Designing a minibinder against an Actinomycetota antitoxin domain

The target was the antitoxin Xre/MbcA/ParS-like toxin-binding domain-containing protein from Actinomycetota.

Target sequence: MYRDDPLDDELELRALLGDEAVDGLHDAAPPGDRAPVEVALDVLRVLQGWVDETAAARWFAQPQKRLEGRTPLQALAGGAFEEVEDAGRAWAAAHG

Starting minibinder sequence: GALELMREMRRNPREMRRYGLRISKALRRLVGGNAELEAAALDFASFFRKLERRYKKHPDDPAIVREVLDKMERALRELLEEIRRAQ

Computed backbone of the complex, before any changes:
Amino acid sequence: MYRDDPLDDELELRALLGDEAVDGLHDAAPPGDRAPVEVALDVLRVLQGWVDETAAARWFAQPQKRLEGRTPLQALAGGAFEEVEDAGRAWAAAHG
Amino acid sequence: GALELMREMRRNPREMRRYGLRISKALRRLVGGNAELEAAALDFASFFRKLERRYKKHPDDPAIVREVLDKMERALRELLEEIRRAQ
């Protein structure tokens, strides 16, 4: 059956970003109501419509000027959610 | 086009993720090469994802499902109008 399933989302995220990266997002506990892994998925869903999926996955591990040299994964672990969301859209516009 | 995908999604909201991806790709094709419209379409994609998340929290609540779909369609129609005016 075709449906959105949180387990399927988790498996997809691990397949694209790797288990170590996703474990790191789960282990992070920044303040607030949002989880880093949920924001990573939100950003991935936006990027998947605009850029190559492999390039989108690599973006999460590459240092970004918009994130002051942090990778998106590092910034997410630190709770910089809006910053990563904005950086992802800007990157997609430039590379899409 | 994108409005047909929206109508199909209304008939099968369980496939919202897949329709959202197809709508986003259709918009990418329409706005390619126009930086202002690309930014608007990416803002729409982020808004769509926020609404999809609301749907996933309440998938069996018909009032919430209708609200989500209505907001998605309204935003899509506004974006398509903006694209049309730029041509």

All structures and effects on binding described here were computed predictions, and none was checked by experiment.

Round 1 applied p.Ala45Tyr/p.Ser46Gln to the starting design, and the predicted effect was strongly negative. On the binder's third helix, Ala45 had rested against target Val46, and Ser46 had hydrogen-bonded to target Arg89. The variant could not be placed reliably on the target. Two larger side chains may have crowded a close approach, though neither can be blamed alone.

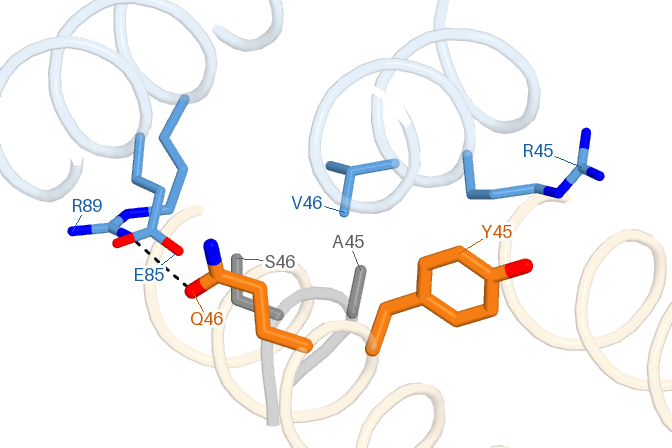
The p.Ala45Tyr/p.Ser46Gln changes, with old side chains in gray, new ones in orange, and target Arg45, Val46, Glu85 and Arg89 in blue. Throughout, dashed lines are the polar contacts of just the one model drawn; a bond that most other predictions lack is treated as absent in the text.

In round 2, p.Ser46Ala had a negative predicted effect. Removing the hydroxyl removed the hydrogen bond to target Arg89, and the alanine only grazed that residue and target Val46. Being small was evidently not enough at this position; the polar contact probably mattered too.

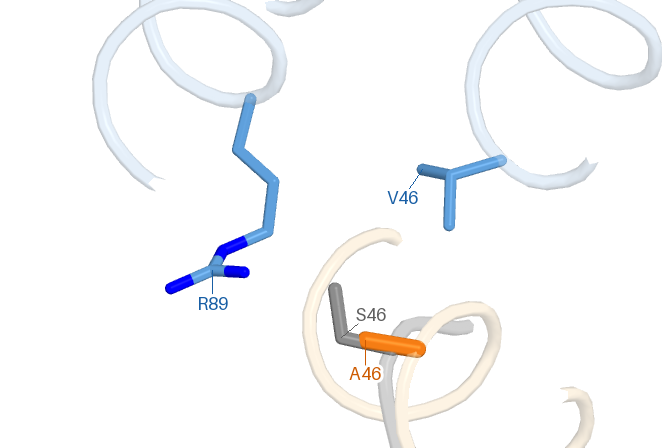
The p.Ser46Ala change beside target Val46 and Arg89.

For p.Leu21Ser/p.Leu42Phe, in round 3, the prediction was strongly negative. Binder Leu21, on the second helix, had lain against target Gln48, while Leu42, on the third, had nestled among target Trp50, Arg89, Ala92 and Ala93. No dependable complex emerged. The serine may have given up useful packing, the rigid ring may have fitted poorly, or both.

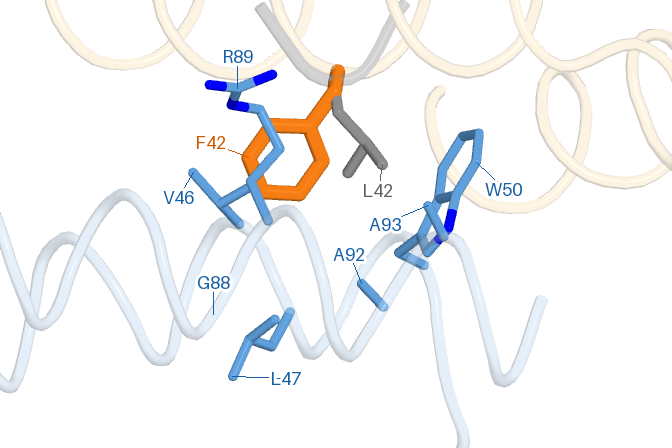
The p.Leu42Phe change among target residues including Trp50, Arg89, Ala92 and Ala93.

Round 4 tried p.Ala45Lys alone, with a strongly negative predicted effect. The alanine's methyl group had touched target Val46, and with lysine the binding arrangement became uncertain. A long, charged side chain presumably had neither room nor enough water against that nonpolar surface.

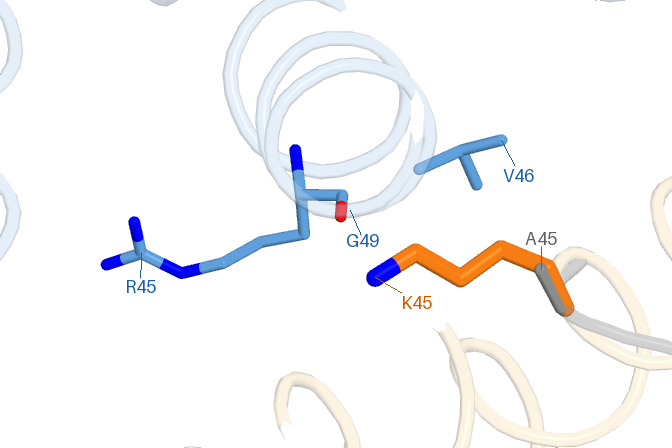
The p.Ala45Lys variant laid onto the earlier design's pose, near target Arg45, Val46 and Gly49.

The predicted effect of p.Glu52Arg in round 5 was strongly negative. Binder Glu52, on the third helix, had sat near the like charge of target Asp4, so reversing it might have been expected to help. Instead, the model gave no trustworthy placement, and the contacts do not explain why.

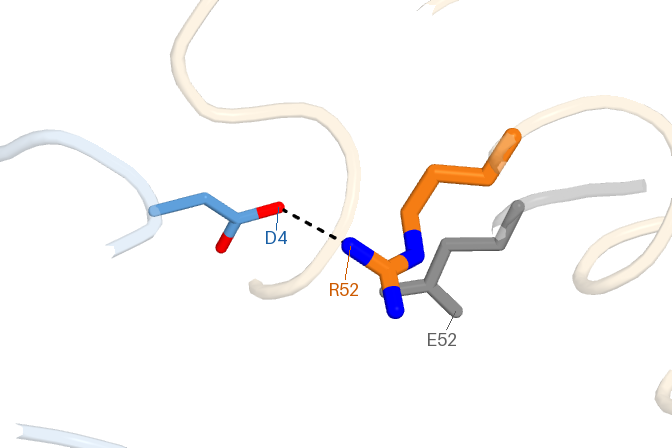
The p.Glu52Arg change near target Asp4.

Round 6 combined p.Leu21Met/p.Arg53Ala, and the prediction was markedly negative. Binder Arg53, on the third helix, had formed salt bridges with target Glu38 and Asp42, which alanine cannot do. That loss is a plausible cause, but the side chain facing target Gln48 changed too, and the modelled complex was too uncertain to separate them.

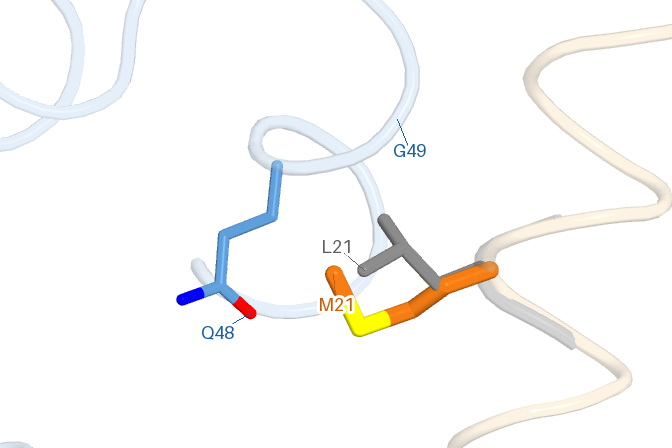
The p.Leu21Met change, overlaid on the earlier design's pose, with target Gln48 and Gly49.

With p.Arg18Val/p.Leu42Tyr, round 7 gave a large negative predicted effect. Binder Arg18, on the second helix, had made no consistent target contact, whereas Leu42 had filled the space beside target Trp50. No reliable pose was found. Suspicion falls on the bulky tyrosine, although valine is a poor helix former and could have contributed.

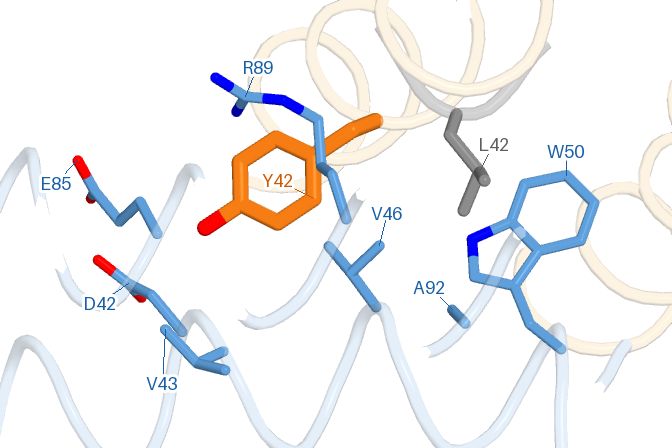
The p.Leu42Tyr change among target residues including Val46, Trp50, Arg89 and Ala92.

Round 8 introduced p.Lys56Met, and the predicted effect was positive. Near the end of the binder's third helix, the lysine had touched target Asp4 and formed a salt bridge with target Asp9; methionine merely brushed Asp9. These contacts do not account for the gain, though exposed salt bridges often contribute little. This variant replaced the starting design as the current lead.

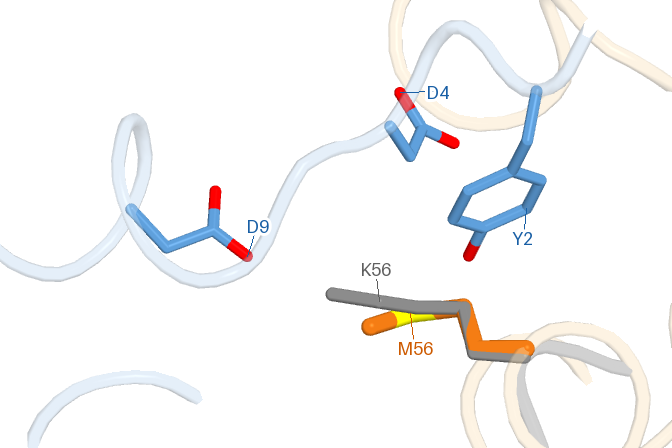
The p.Lys56Met change with target Tyr2, Asp4 and Asp9.

In round 9, p.Leu42Tyr/p.Tyr55Asn was predicted to be strongly negative relative to that lead. Binder Tyr55, on the third helix, had no lasting contact with the target, and the variant had no convincing placement. Every variant with an aromatic ring at binder position 42 had now fared badly, suggesting that the site beside target Trp50 suited leucine's shape, although a second change was present each time.

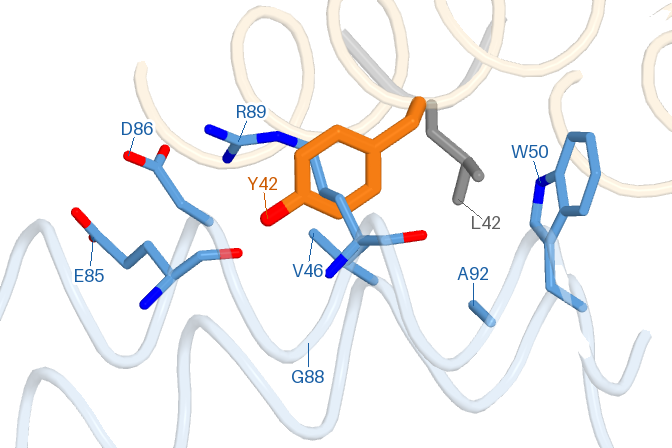
The p.Leu42Tyr change, overlaid on the earlier design's pose, near target Val46, Trp50, Arg89 and Ala92.

Round 10 brought p.Leu21Ile/p.Ser46Asn and a strongly negative prediction. The isoleucine only skimmed target Gln48 and Gly49, while the asparagine touched target Arg89 without the serine's hydrogen bond. Binder Ala45 also lost its contact with target Val46. Together, two fairly conservative changes seem to have loosened the fit of both helices.

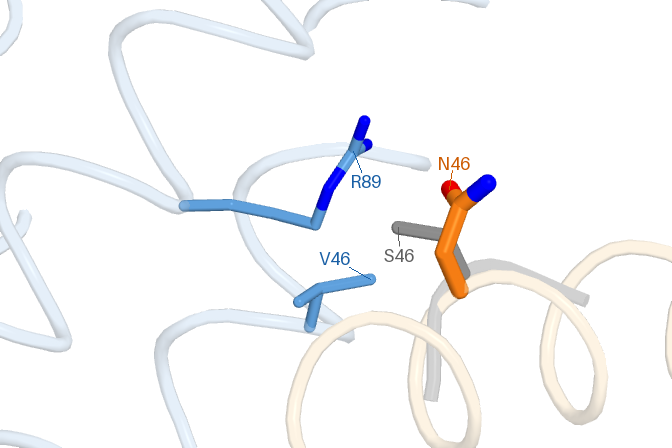
The p.Ser46Asn change beside target Val46 and Arg89.

The predicted effect of p.Lys25Arg/p.Arg28Lys, in round 11, was positive. Both positions lie on the binder's second helix. Arg25 kept the contact with target Gly49 and added a hydrogen bond to the backbone of target Gln48. Lys28 still lay against target Trp50 and Gly96, keeping the lead's hydrogen bond to the Trp50 backbone but losing the one to Gly96. Arginine's longer reach at position 25 may have helped, but neither change was tested alone. Both were carried into the current lead.

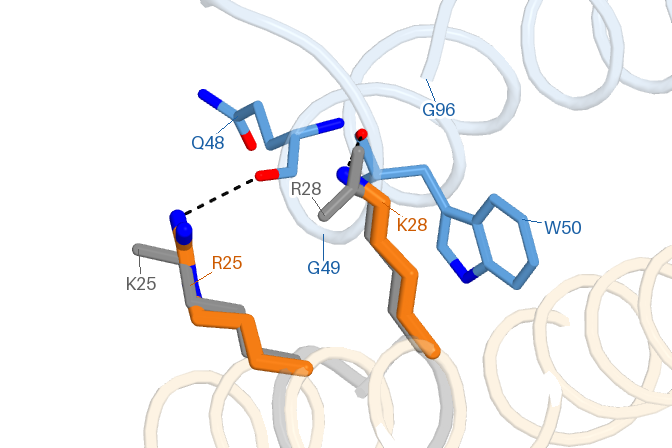
The p.Lys25Arg/p.Arg28Lys changes with target Gln48, Gly49, Trp50 and Gly96.

Round 12 made p.Lys28Ser, for a strongly negative predicted effect. Serine still touched target Trp50 but lost the hydrogen bond to its backbone and the contact with target Gly96, probably because it was too short. Farther away, a salt bridge between binder Glu15 and target Arg3 also disappeared.

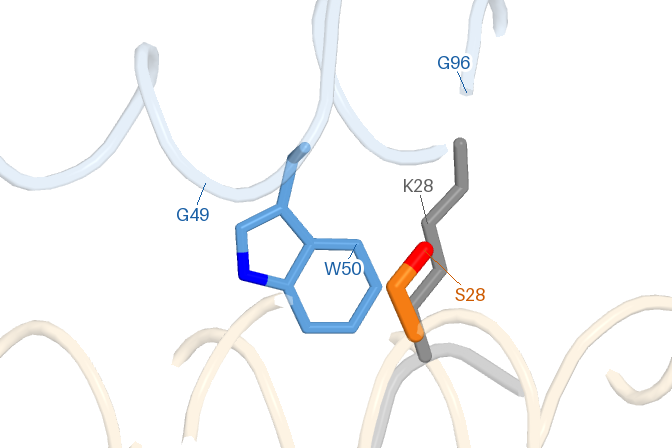
The p.Lys28Ser change near target Gly49, Trp50 and Gly96.

For p.Leu21Ala/p.Lys28Asn in round 13, the prediction was likewise strongly negative. Both changes shortened second-helix side chains that had reached the target, one at Gln48 and the other at Trp50 and Gly96. Lost reach is a reasonable reading, but the pose was too doubtful to show any new contacts.

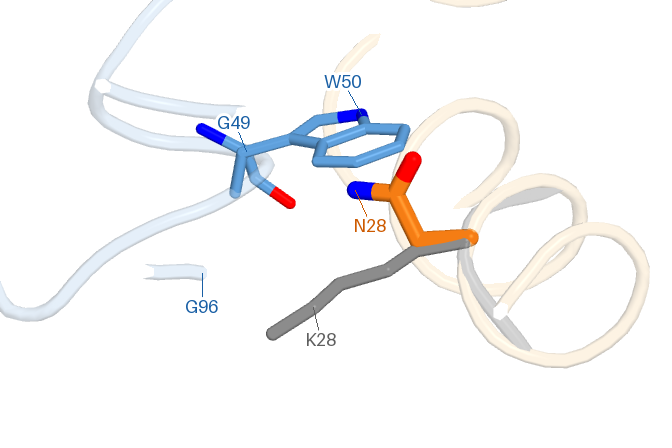
The p.Lys28Asn change, laid onto the earlier design's pose, with target Gly49, Trp50 and Gly96.

In round 14, p.Asp43Glu had an essentially neutral predicted effect. This third-helix position kept its salt bridge to target Arg89 and added some packing against it, while binder Glu15 traded its salt bridge with target Arg3 for contact with target Tyr2. Either acid apparently served, and the current lead retained aspartate.

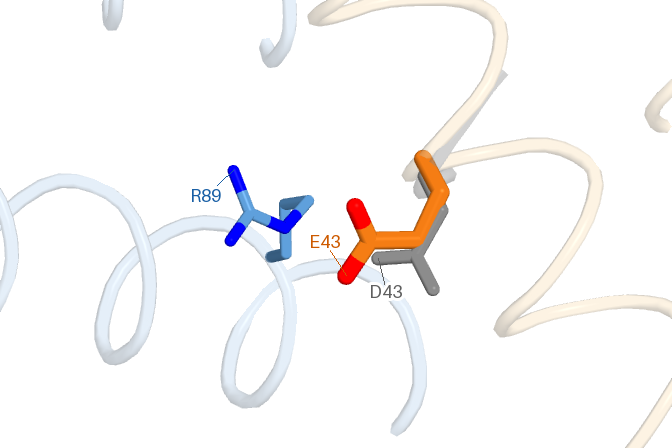
The p.Asp43Glu change beside target Arg89.

Round 15 paired p.Glu15Arg/p.Arg49Lys, and the predicted effect was strongly negative. In the loop before the binder's second helix, Arg15 touched target Tyr2, where glutamate had paired with target Arg3. On the third helix, Lys49 still touched target Arg45 but lacked the arginine's salt bridge to target Asp42. Binder Lys28 also lost its hydrogen bond to target Trp50. New backbone hydrogen bonds from binder Arg14 and Arg17 to target Asp4 seemingly did not offset these losses.

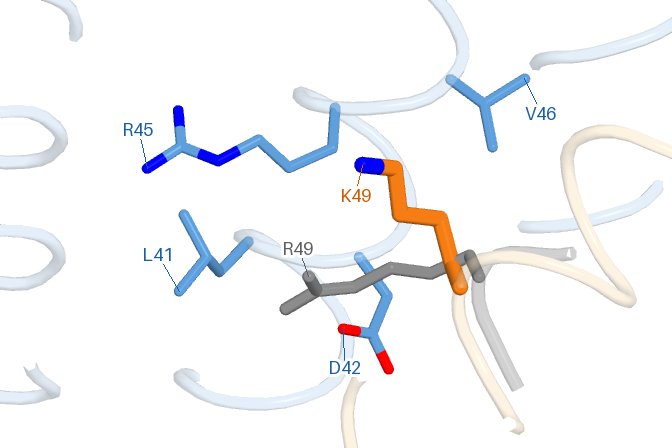
The p.Arg49Lys change with target Leu41, Asp42, Arg45 and Val46.

Round 16 tested p.Leu21Gln, which came out negative in the prediction. Glutamine made only glancing contact with target Gln48 and Gly49, and binder Arg25 lost its hydrogen bond to the Gln48 backbone. With position 21 changed on its own, the result suggests that leucine's nonpolar packing helped seat the second helix.

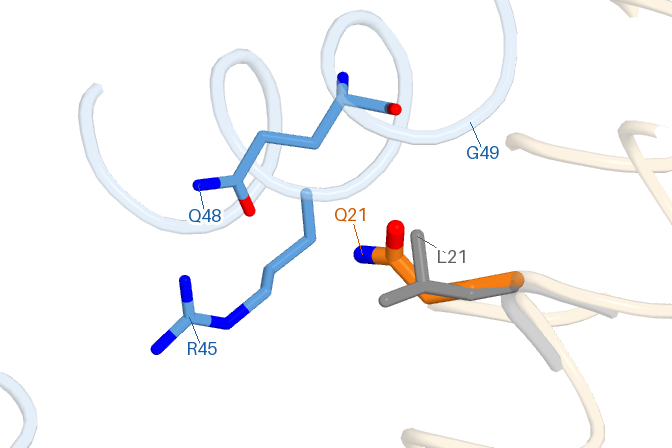
The p.Leu21Gln change near target Arg45, Gln48 and Gly49.

With p.Arg53Glu in round 17, the predicted effect was negative. In the current lead, this arginine hydrogen-bonded to the backbone of target Glu38 and formed a salt bridge with target Asp42. Glutamate put a negative charge beside both acids, probably turning attraction into repulsion. The bridge from binder Glu15 to target Arg3 was lost as well.

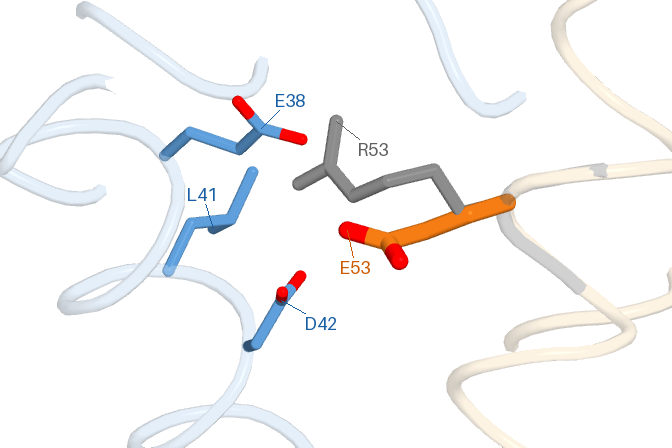
The p.Arg53Glu change with target Glu38, Leu41 and Asp42.

Round 18 tried p.Arg14Val, and the prediction was about neutral. This binder loop residue gave up a hydrogen bond to the backbone of target Met1 for faint contact with target Tyr2 and Arg3, and binder Glu15 again lost its salt bridge. Neither interaction therefore seemed essential. The change was not kept.

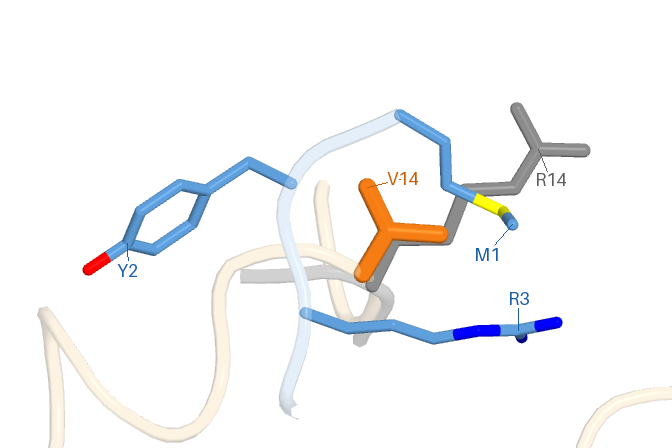
The p.Arg14Val change near target Met1, Tyr2 and Arg3.

In round 19, p.Arg49Trp had a positive predicted effect. The binder's arginine had paired with target Asp42 but also sat close to the positive charge of target Arg45. Tryptophan lay against both and extended to target Val46. Broader packing and relief of repulsion plausibly outweighed the lost salt bridge, whereas the earlier lysine had offered neither. Elsewhere, binder Arg14 and Arg17 gained backbone hydrogen bonds to target Asp4, binder Glu15 lost its bridge to target Arg3, and binder Lys50 came near the like charge of target Arg34. The change joined the current lead.

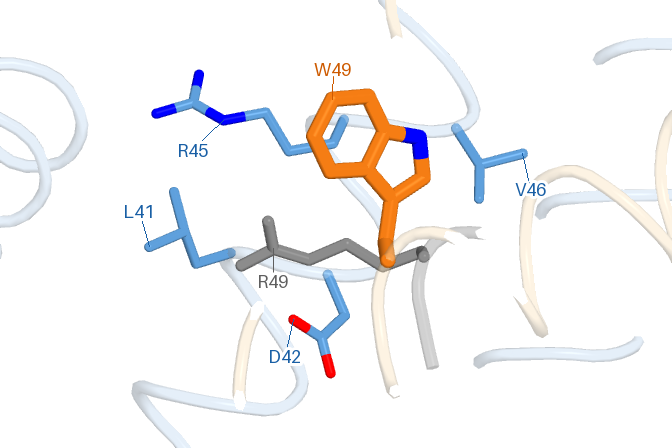
The p.Arg49Trp change with target Leu41, Asp42, Arg45 and Val46.

The best design overall carried p.Lys25Arg/p.Arg28Lys/p.Arg49Trp/p.Lys56Met. Against the starting design, the combined predicted effect was strongly positive, and the interface was modelled with confidence. In that model, binder Met56 rested against target Asp4, Asp5 and Pro6, while binder Arg25 touched target Gly49 without its earlier hydrogen bond.

Final sequence: GALELMREMRRNPREMRRYGLRISRALKRLVGGNAELEAAALDFASFFWKLERRYMKHPDDPAIVREVLDKMERALRELLEEIRRAQ

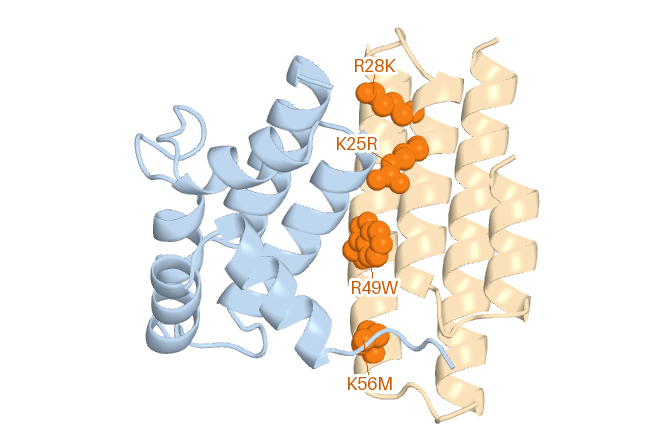
The whole final complex, with the target in pale blue, the binder in pale orange and side chains that differ from the start as orange spheres.

For this target, the predictions favored two binder helices fitted closely around target Val46, Gln48, Gly49 and Trp50. On the binder, that meant leucine at 21 and 42, a small alanine at 45, and a long hydrogen-bond donor at 28, with Lys28 and Arg25 preferred as a pair. Tryptophan at 49 and methionine at 56 did better than the basic residues they replaced, even at the cost of salt bridges. The polar groups that the predictions supported were the hydroxyl of binder Ser46, facing target Arg89, and binder Arg53, facing target Glu38 and Asp42. Either acid was acceptable at binder position 43, and loop position 14 tolerated valine.

The predictions disfavored lysine at binder position 45, alanine at 46, glutamine at 21, a short side chain at 28, and charge reversal at 52 or 53. Aromatic rings at 42 also looked worth avoiding, though that evidence came only from paired changes.